A surface built mostly of loops poses an awkward chemical problem: its charged side chains and backbone groups are already well served by water, and a binder must replace the hydrogen bonds of any that it buries. The site on the putative N-acetylmannosamine-6-phosphate 2-epimerase of Haemophilus influenzae was such a surface, with acidic, basic and nonpolar residues lying close together.

Target sequence: MSKLSYQEVLSQIQYGLISSCQPVDDGPMDKPEIVSAMAQASVMGGRSGLRIEGVDNLKATRPFVNVPIIGIVKRDLPDSPVRITPFLQDIEDLANAGADIIAVDGTSRPRPVDIESAVKKIHEMGCLAMADCSNLEEGLYCKALGFDIVGSTMSGYTGGAVPEEPDYQLVKDLKSAGCFVMAEGRYNTPELAKVAIEIGADCVTVGSALTRLEHIVSWFANSVKSAR

Starting minibinder, 72 residues: QDNSEDIAFLRPFIQFLNQVRKKYRKWRRENGLAGPDDDDYDDDDGDDPFLQFINAFIEFLHAIIQQLKAQQ

Backbone model:
């Protein structure tokens, strides 16, 4: 079966939930076959797409699901704060593994490969490009470069304290500026995920609240413990 | 100004700090200290003072590398 067109991918995810299937690093669920099972369970739960980290996890998942997949590679670099899909080889590997969308760090922070080269490579590989941004200026810059999707992903994660609430204003501003907006970051309840769509996001991505069992159990355990 | 030796020294030091951070996060998880305030894309380390320090220190060292590159 040939790859979905850009328009088909966007229409399938619009007004839907993206399940980010990233288990806790080095935890008992951090195995490709288990990431694949999380992804398959997410599809059974009534969701429009997936976000998968890592080429091996993506390869393990692709044959078992037919929904759009956002691919990323996370790296801790010695000379850049950029972590999400920092190299052209990462883009190529994700595309060859079956990603429909490839997300990269879209912030203005120093990076090993300029972002214009990244978006061109993503499109060359036949994938949609998503920019994980922290503010409006970054989002507009990435949109002007040809990114198909702009995410609020990095808002609150480029230094300083992480806010408790999602960045609702960034979602509104990006949408008002004409972006196809992925709301992401701290939308950790069904009600908050719904709010993302109500305030104008085209999609919403949720991760920890859906797939990180260790975190979910700790939320309940901490709340139970605090009763005394 | 040629800062290549300084940059070449800083790179493995930052790689070491990344590994220390990764191992400390693992230790926190094994001891039930990782909590619901972790985030989807960057592990949010909550109020842990060592993680707040090491994140800020790595960020500072990244800035130093950028400053050294700009001076070349």
């Amino acid at each position: 079966m040939s790859k979905l067109s850009y328009q088909e991918v966007l229409s399938q995810i619009q007004y839907g939930l993206i399940s980010s299937c990233q288990p806790v690093d080095d935890g008992p669920m951090d195995k490709p076959e288990i990431v694949s099972a999380m992804a398959q369970a997410s599809v059974m739960g009534g969701r429009s797409g997936l976000r998968i980290e890592g080429v091996d996890n993506l390869k393990a998942t692709r044959p078992f699901v037919n929904v759009p997949i956002i691919g990323i590679v996370k790296r801790d670099l010695p000379d850049s704060p950029v972590r999400i899909t920092p190299f052209l080889q990462d883009i190529e590997d994700l595309a060859n593994a079956g990603a429909d969308i490839i997300a990269v760090d879209g912030t203005s922070r120093p990076r090993p490969v300029d972002i214009e080269s990244a978006v061109k490579k993503i499109h060359e590989m036949g994938c949609l490009a998503m920019a994980d941004c922290s503010n409006l200026e970054e989002g507009l810059y990435c949109k002007a470069l040809g990114f198909d999707i702009v995410g609020s992903t990095m808002s609150g994660y480029t230094g300083g304290a992480v806010p408790e609430e999602p960045d609702y204003q960034l979602v509104k501003d990006l949408k008002s500026a004409g972006c196809f907006v992925m709301a992401e970051g701290r939308y950790n309840t069904p009600e908050l995920a719904k709010v993302a769509i109500e305030i104008g996001a085209d999609c919403v991505t949720v991760g920890s609240a859906l797939t990180r069992l260790e975190h979910i159990v700790s939320w309940f355990a901490n709340s139970v413990k605090s009763a005394r | 100004q040629d800062n290549s030796e300084d940059i070449a020294f800083l790179r493995p030091f930052i790689q070491f700090l990344n590994q220390v951070r990764k191992k400390y996060r693992k230790w926190r998880r094994e001891n039930g200290l990782a909590g619901p305030d972790d985030d989807d894309y960057d592990d949010d380390d909550g109020d842990d003072p060592f993680l707040q320090f090491i994140n800020a220190f790595i960020e500072f060292l990244h800035a130093i590398i950028q400053q050294l590159k700009a001076q070349q």

Every structure described here, like every gain, loss or absence of change, was computed rather than measured.

In the starting model, two binder helices met the target loop running from D76 to P81. The aspartate-rich loop joining those helices reached toward target K74, R83, Y157 and R212. Each design carried one or two substitutions in the binder and was compared with the best design so far, called the reference.

The first substitution, D39→P in the binder loop, was predicted to be tolerated, without a gain, and was not kept. Aspartate had hydrogen-bonded to target Y157 and rested against it. Proline instead lay against target Q22, G207, S208 and R212, with backbone hydrogen bonds to K74 and R212. Contacts also shifted elsewhere, suggesting an exchange between arrangements of similar worth.

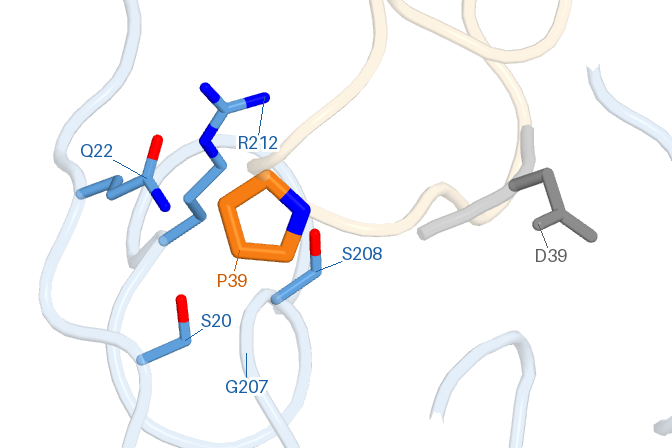
D39→P near target Q22, S208 and R212, with the old binder laid onto the new pose (old side chain gray, new orange, target residues blue). Dashes in these pictures mark polar contacts in a single prediction; the description keeps to bonds found in a majority of the models.

With Y41→Q, also in the loop, predicted binding was slightly reduced. Tyrosine had hydrogen-bonded to target R51 and leaned on I72 and K74. Glutamine lay against target T153, M154 and Y157, while its backbone bonded to K74 and R83. The new contacts apparently fell just short of replacing the old.

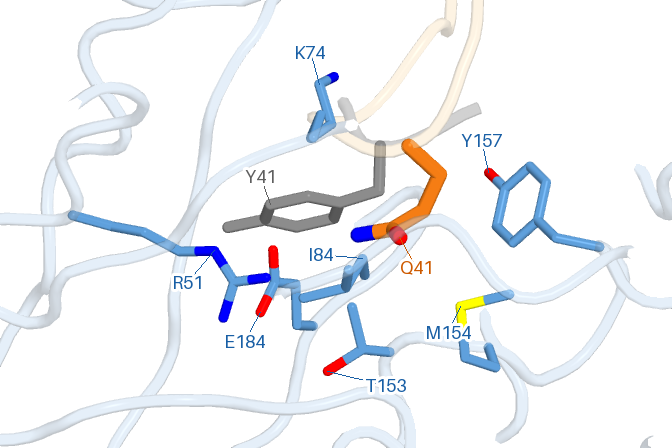
Y41→Q among target R51, K74, T153, M154 and Y157.

The pair I14→Q in helix 1 and A34→Q in the loop was predicted to be severely damaging. Isoleucine had rested on target P78, whereas alanine had only grazed target S218. The altered binder could not be placed reliably. Loss of a nonpolar partner for the proline ring was a plausible cause, but neither substitution was tested alone.

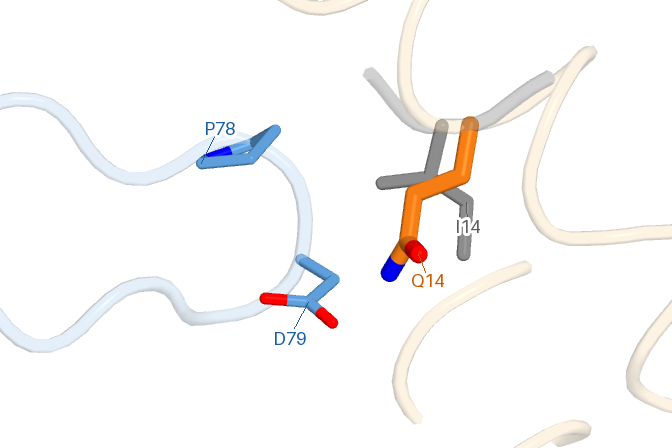
I14→Q beside target P78 and D79, with the old binder laid onto the new pose.

On its own, I14→F was predicted to destabilize the complex. No dependable pose emerged to show what became of the contact with target P78. Phenylalanine is nonpolar like isoleucine, but larger and flatter, so the result suggested that size and shape mattered here as well as hydrophobicity.

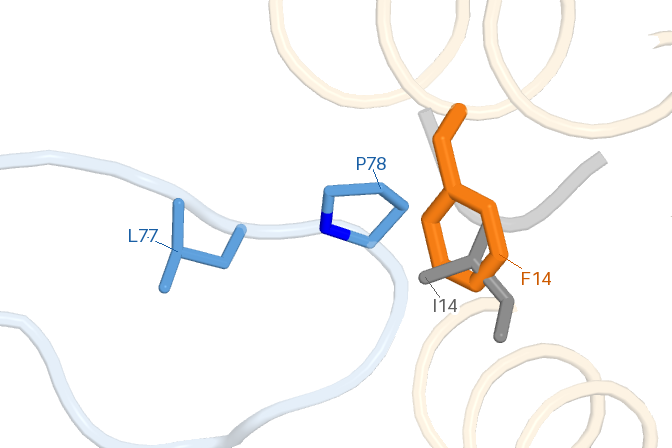
I14→F beside target L77 and P78.

Combining D39→A in the loop with K69→L in helix 2 left predicted binding essentially unchanged, and the reference stood. Alanine stayed against target Y157 and used its backbone to hydrogen-bond to Y157 and S208. Leucine gave up the lysine's salt bridge to target D79 and found no lasting partner. That bridge may have been worth little, as exposed ion pairs often are, although the two effects could have cancelled.

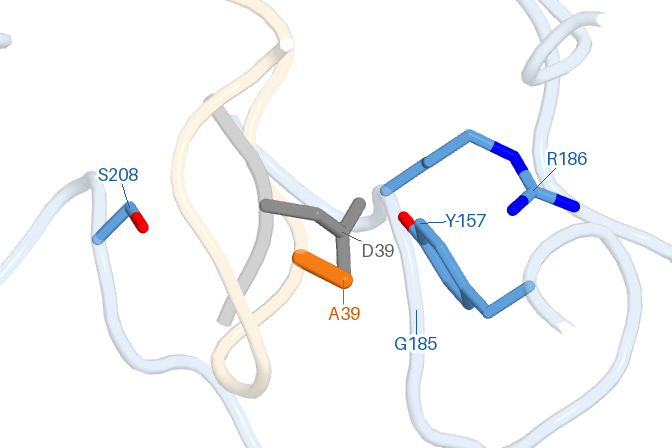
D39→A near target Y157, G185, R186 and S208.

A design bearing P36→V in the loop and Q66→R in helix 2 was expected to reduce affinity slightly. Valine retained the proline's contact with target W219 and added H215. Arginine still touched target P110 but lacked the glutamine's hydrogen bond to the D79 backbone. That loss may have contributed, though the binder loop also formed new contacts.

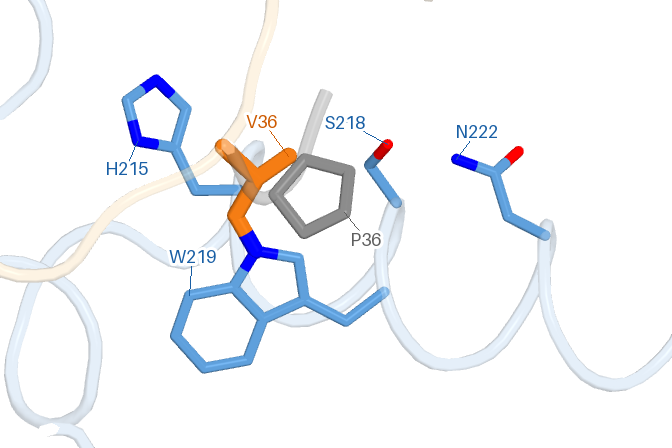
P36→V near target H215, S218, W219 and N222.

Together, I14→D and N18→Y in helix 1 were predicted to destabilize the complex greatly. In the reference, isoleucine had covered target P78, while asparagine had touched target D76 and hydrogen-bonded to the L77 backbone. The new binding geometry was too uncertain to interpret. Either a carboxylate near an already acidic loop or a bulky ring in place of a small amide could have been responsible.

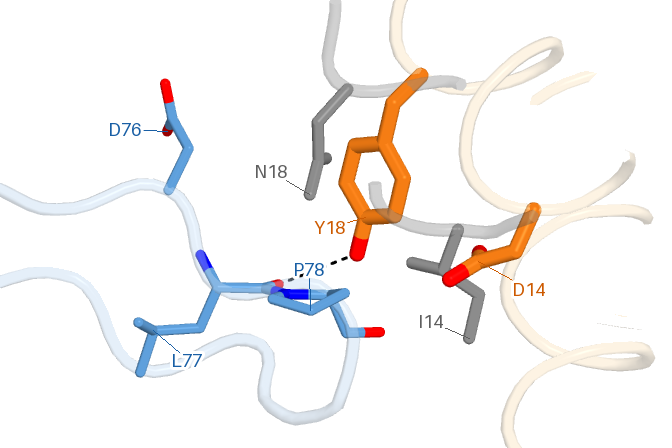
I14→D and N18→Y facing target D76, L77 and P78.

The substitution K69→Y in helix 2 was predicted to be advantageous, and this design became the reference. Where lysine had formed a salt bridge with target D79, tyrosine both hydrogen-bonded to that residue and lay against it. Binder D40 also gained contact with target Q22. A rigid ring tipped with a hydroxyl can cover a carboxylate while still offering it a polar partner, which leucine cannot, and this combination may explain the gain.

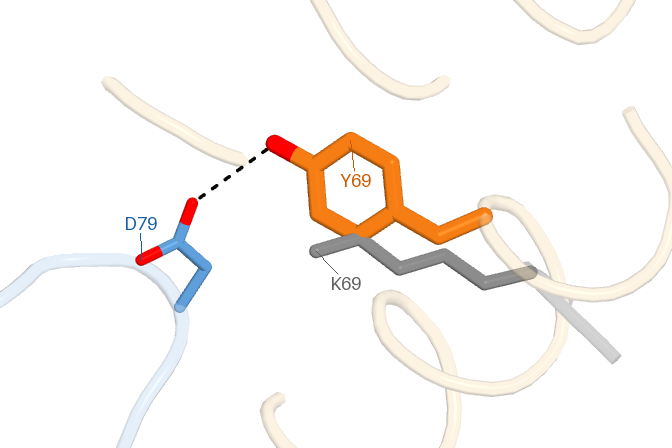
K69→Y beside target D79.

On this background, R11→K in helix 1 and D38→S in the loop were predicted to be tolerated, with no benefit to carry forward. Lysine reproduced the arginine's contact with target P78 and its salt bridge to D79. Serine stayed against target H215 but lost the hydrogen bonds that the aspartate residue had made to H215 and S208. A new salt bridge from binder K22 to target D26 may have offered some compensation.

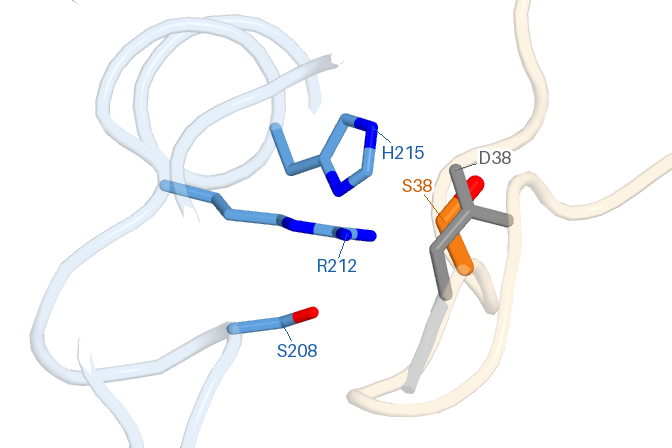
D38→S near target S208, R212 and H215.

Predicted binding was slightly reduced by R29→Y in helix 1. Both side chains touched target V24, but tyrosine exchanged a hydrogen bond to the target D25 backbone for packing and a hydrogen bond with E214. Binder Q15, D40 and Y41 lost hydrogen bonds while D37 gained interactions, so the small penalty could not be traced to one contact.

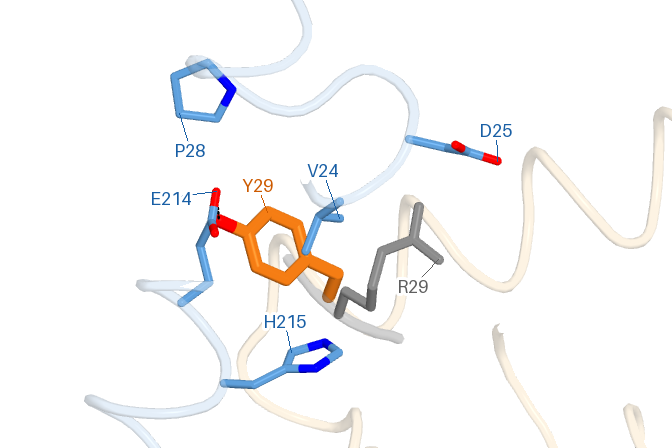
R29→Y among target V24, D25, E214 and H215.

When P36→V was made alone, predicted binding was about the same, and proline was retained. Valine preserved the packing against target W219 but not the backbone hydrogen bond to it. This hinted that Q66→R had caused the earlier pair's slight penalty, although the reference had changed in between.

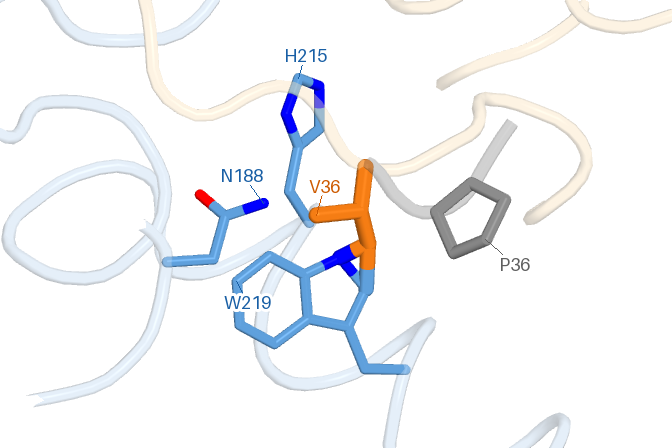
P36→V near target N188, H215 and W219.

Introducing Y41→D in the loop with I65→H in helix 2 was expected to reduce affinity sharply. In the current reference, tyrosine lay against target R83, I84, M154 and Y157, and isoleucine against target D79. No trustworthy placement was obtained for the variant. Both substitutions put more polar groups at packing positions, and the aspartate added charge to a very acidic binder loop, but their costs could not be separated.

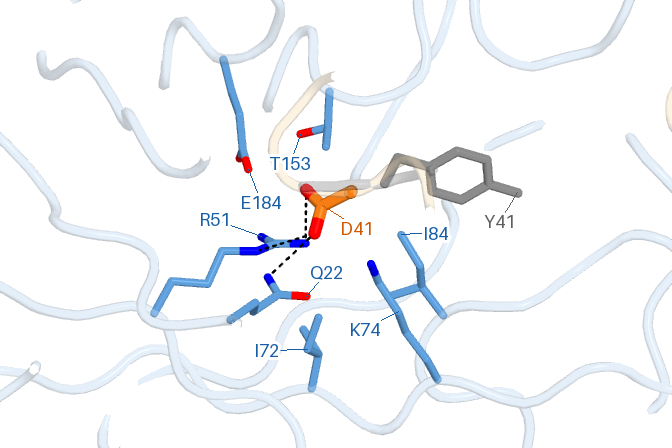
Y41→D among target R51, K74, I84, T153 and E184.

In helix 2, H62→R was predicted to stabilize the complex, and it joined Y69 in the reference. Histidine had rested on target D79, S80 and P81. Arginine kept those contacts and added hydrogen bonds to the backbone of target L77 and S80. Its long side chain ends in several hydrogen-bond donors, which probably suited the carbonyls of this loop. New interactions of binder D37 with target S208, R212 and H215 may also have helped.

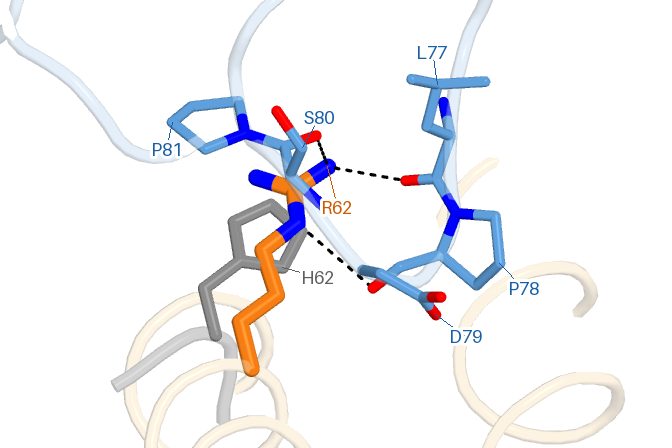
H62→R against the target loop from L77 to P81.

The loop substitutions D39→P and Y41→N were together expected to enhance affinity slightly, and both were carried forward. Proline gave up the aspartate's hydrogen bonds to the backbone of target G185 and R186, settled against Q22 and G207, and bonded through its own backbone to K74. Asparagine lost the tyrosine's contact with target I84, kept M154 and Y157, and added a hydrogen bond to the T153 backbone. Proline alone had been neutral in the starting design, so the gain could have come from asparagine, the pairing or the changed background.

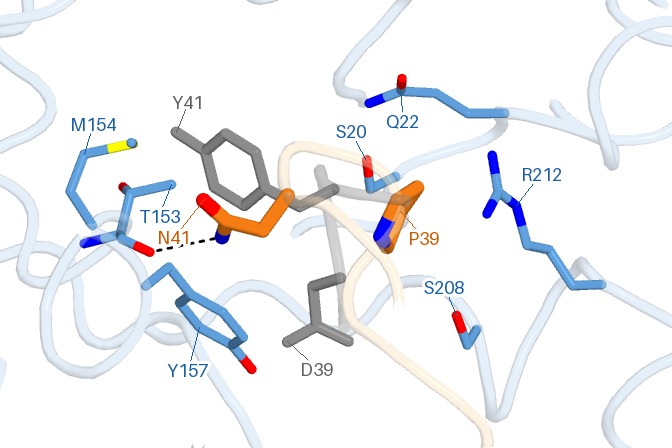
D39→P and Y41→N near target Q22, T153, M154 and Y157.

Nearby in the loop, D37→V was predicted to be tolerated but no better, leaving the reference as it was. Aspartate had only brushed target Y157, S208 and H215. Valine made firmer contact with Y157 and a backbone hydrogen bond to S208, and binder D38 no longer sat close to the like charge of target E184. These seemingly favorable changes did not explain the neutral result.

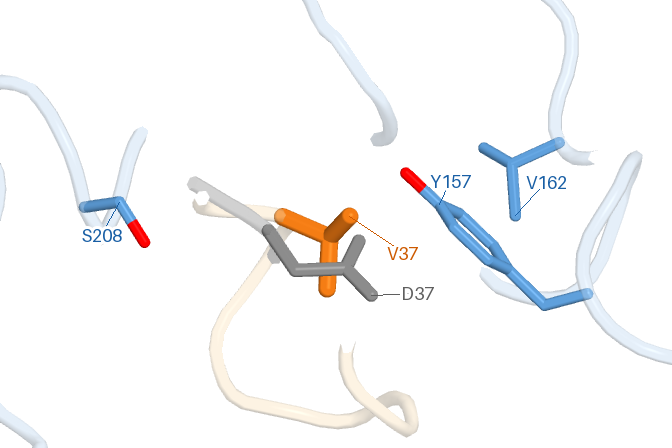
D37→V near target Y157, V162 and S208.

Pairing R11→K with D37→V left predicted binding unchanged, and neither was adopted. Lysine still touched target P78 but this time formed no salt bridge with D79. Valine again bonded through its backbone to target S208, and binder D38 gained hydrogen bonds to the backbone of target G185 and R186. Either the bridge contributed little or the loop made up for it.

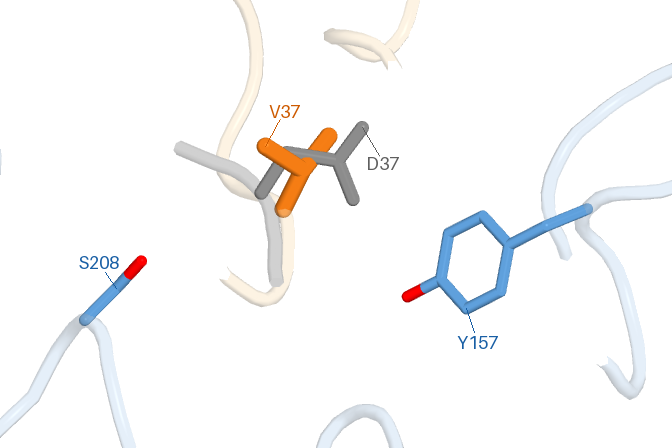
D37→V beside target Y157 and S208.

The substitution R62→L in helix 2 was predicted to be damaging, so arginine stayed. Leucine remained against target D79 and S80 but lost P81, along with the hydrogen bonds that arginine made in this reference to the backbone of L77, P78 and S80. Histidine and leucine had both packed here without such bonds, and both fared worse than arginine, supporting the inference that bonding to the target backbone was what mattered.

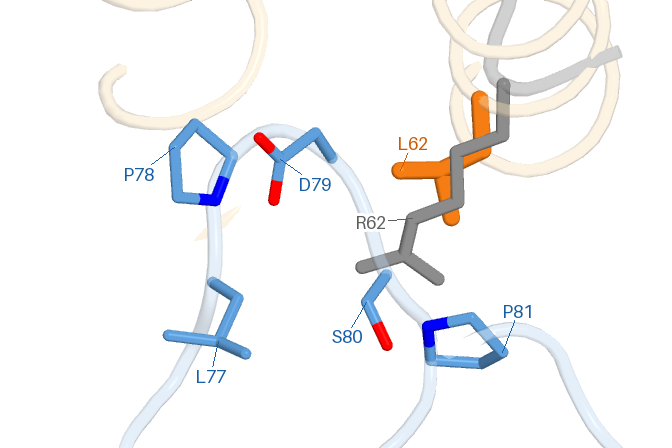
R62→L against the target loop from L77 to P81.

The best design overall carried D39→P, Y41→N, H62→R and K69→Y. Its predicted binding was greatly improved over the start, although confidence in the modelled interface was only moderate.

Final sequence: QDNSEDIAFLRPFIQFLNQVRKKYRKWRRENGLAGPDDPDNDDDDGDDPFLQFINAFIEFLRAIIQQLYAQQ

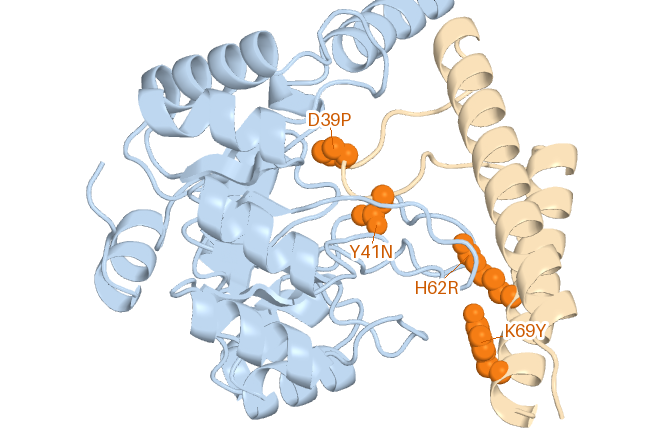
The final complex, with the target pale blue, the binder pale orange and the side chains that differ from the start as orange spheres.

The predictions chiefly favored a close fit to the target loop from D76 to P81. On binder helix 2, this meant arginine at position 62 to donate hydrogen bonds to the target backbone, and tyrosine at 69 to cover and bond to target D79, with binder I65 and Q66 alongside. On helix 1, they favored an aliphatic isoleucine at 14 against target P78, flanked by binder R11, Q15 and N18, and slightly preferred arginine to tyrosine at 29.

The binder loop was more permissive, accepting the substitutions tried at positions 36 to 39 and modestly favoring P39 together with N41. Its D40 and D42 paired with target R51 and R83, though neither was tested. The predictions argued against an aromatic ring at binder position 14, a purely nonpolar side chain at 62, and the combinations that put polar groups at 14 or an acid at 41 with histidine at 65. Added contacts alone were a poor guide, and the clearest predicted gains came from side chains that both covered the target loop and hydrogen-bonded to it.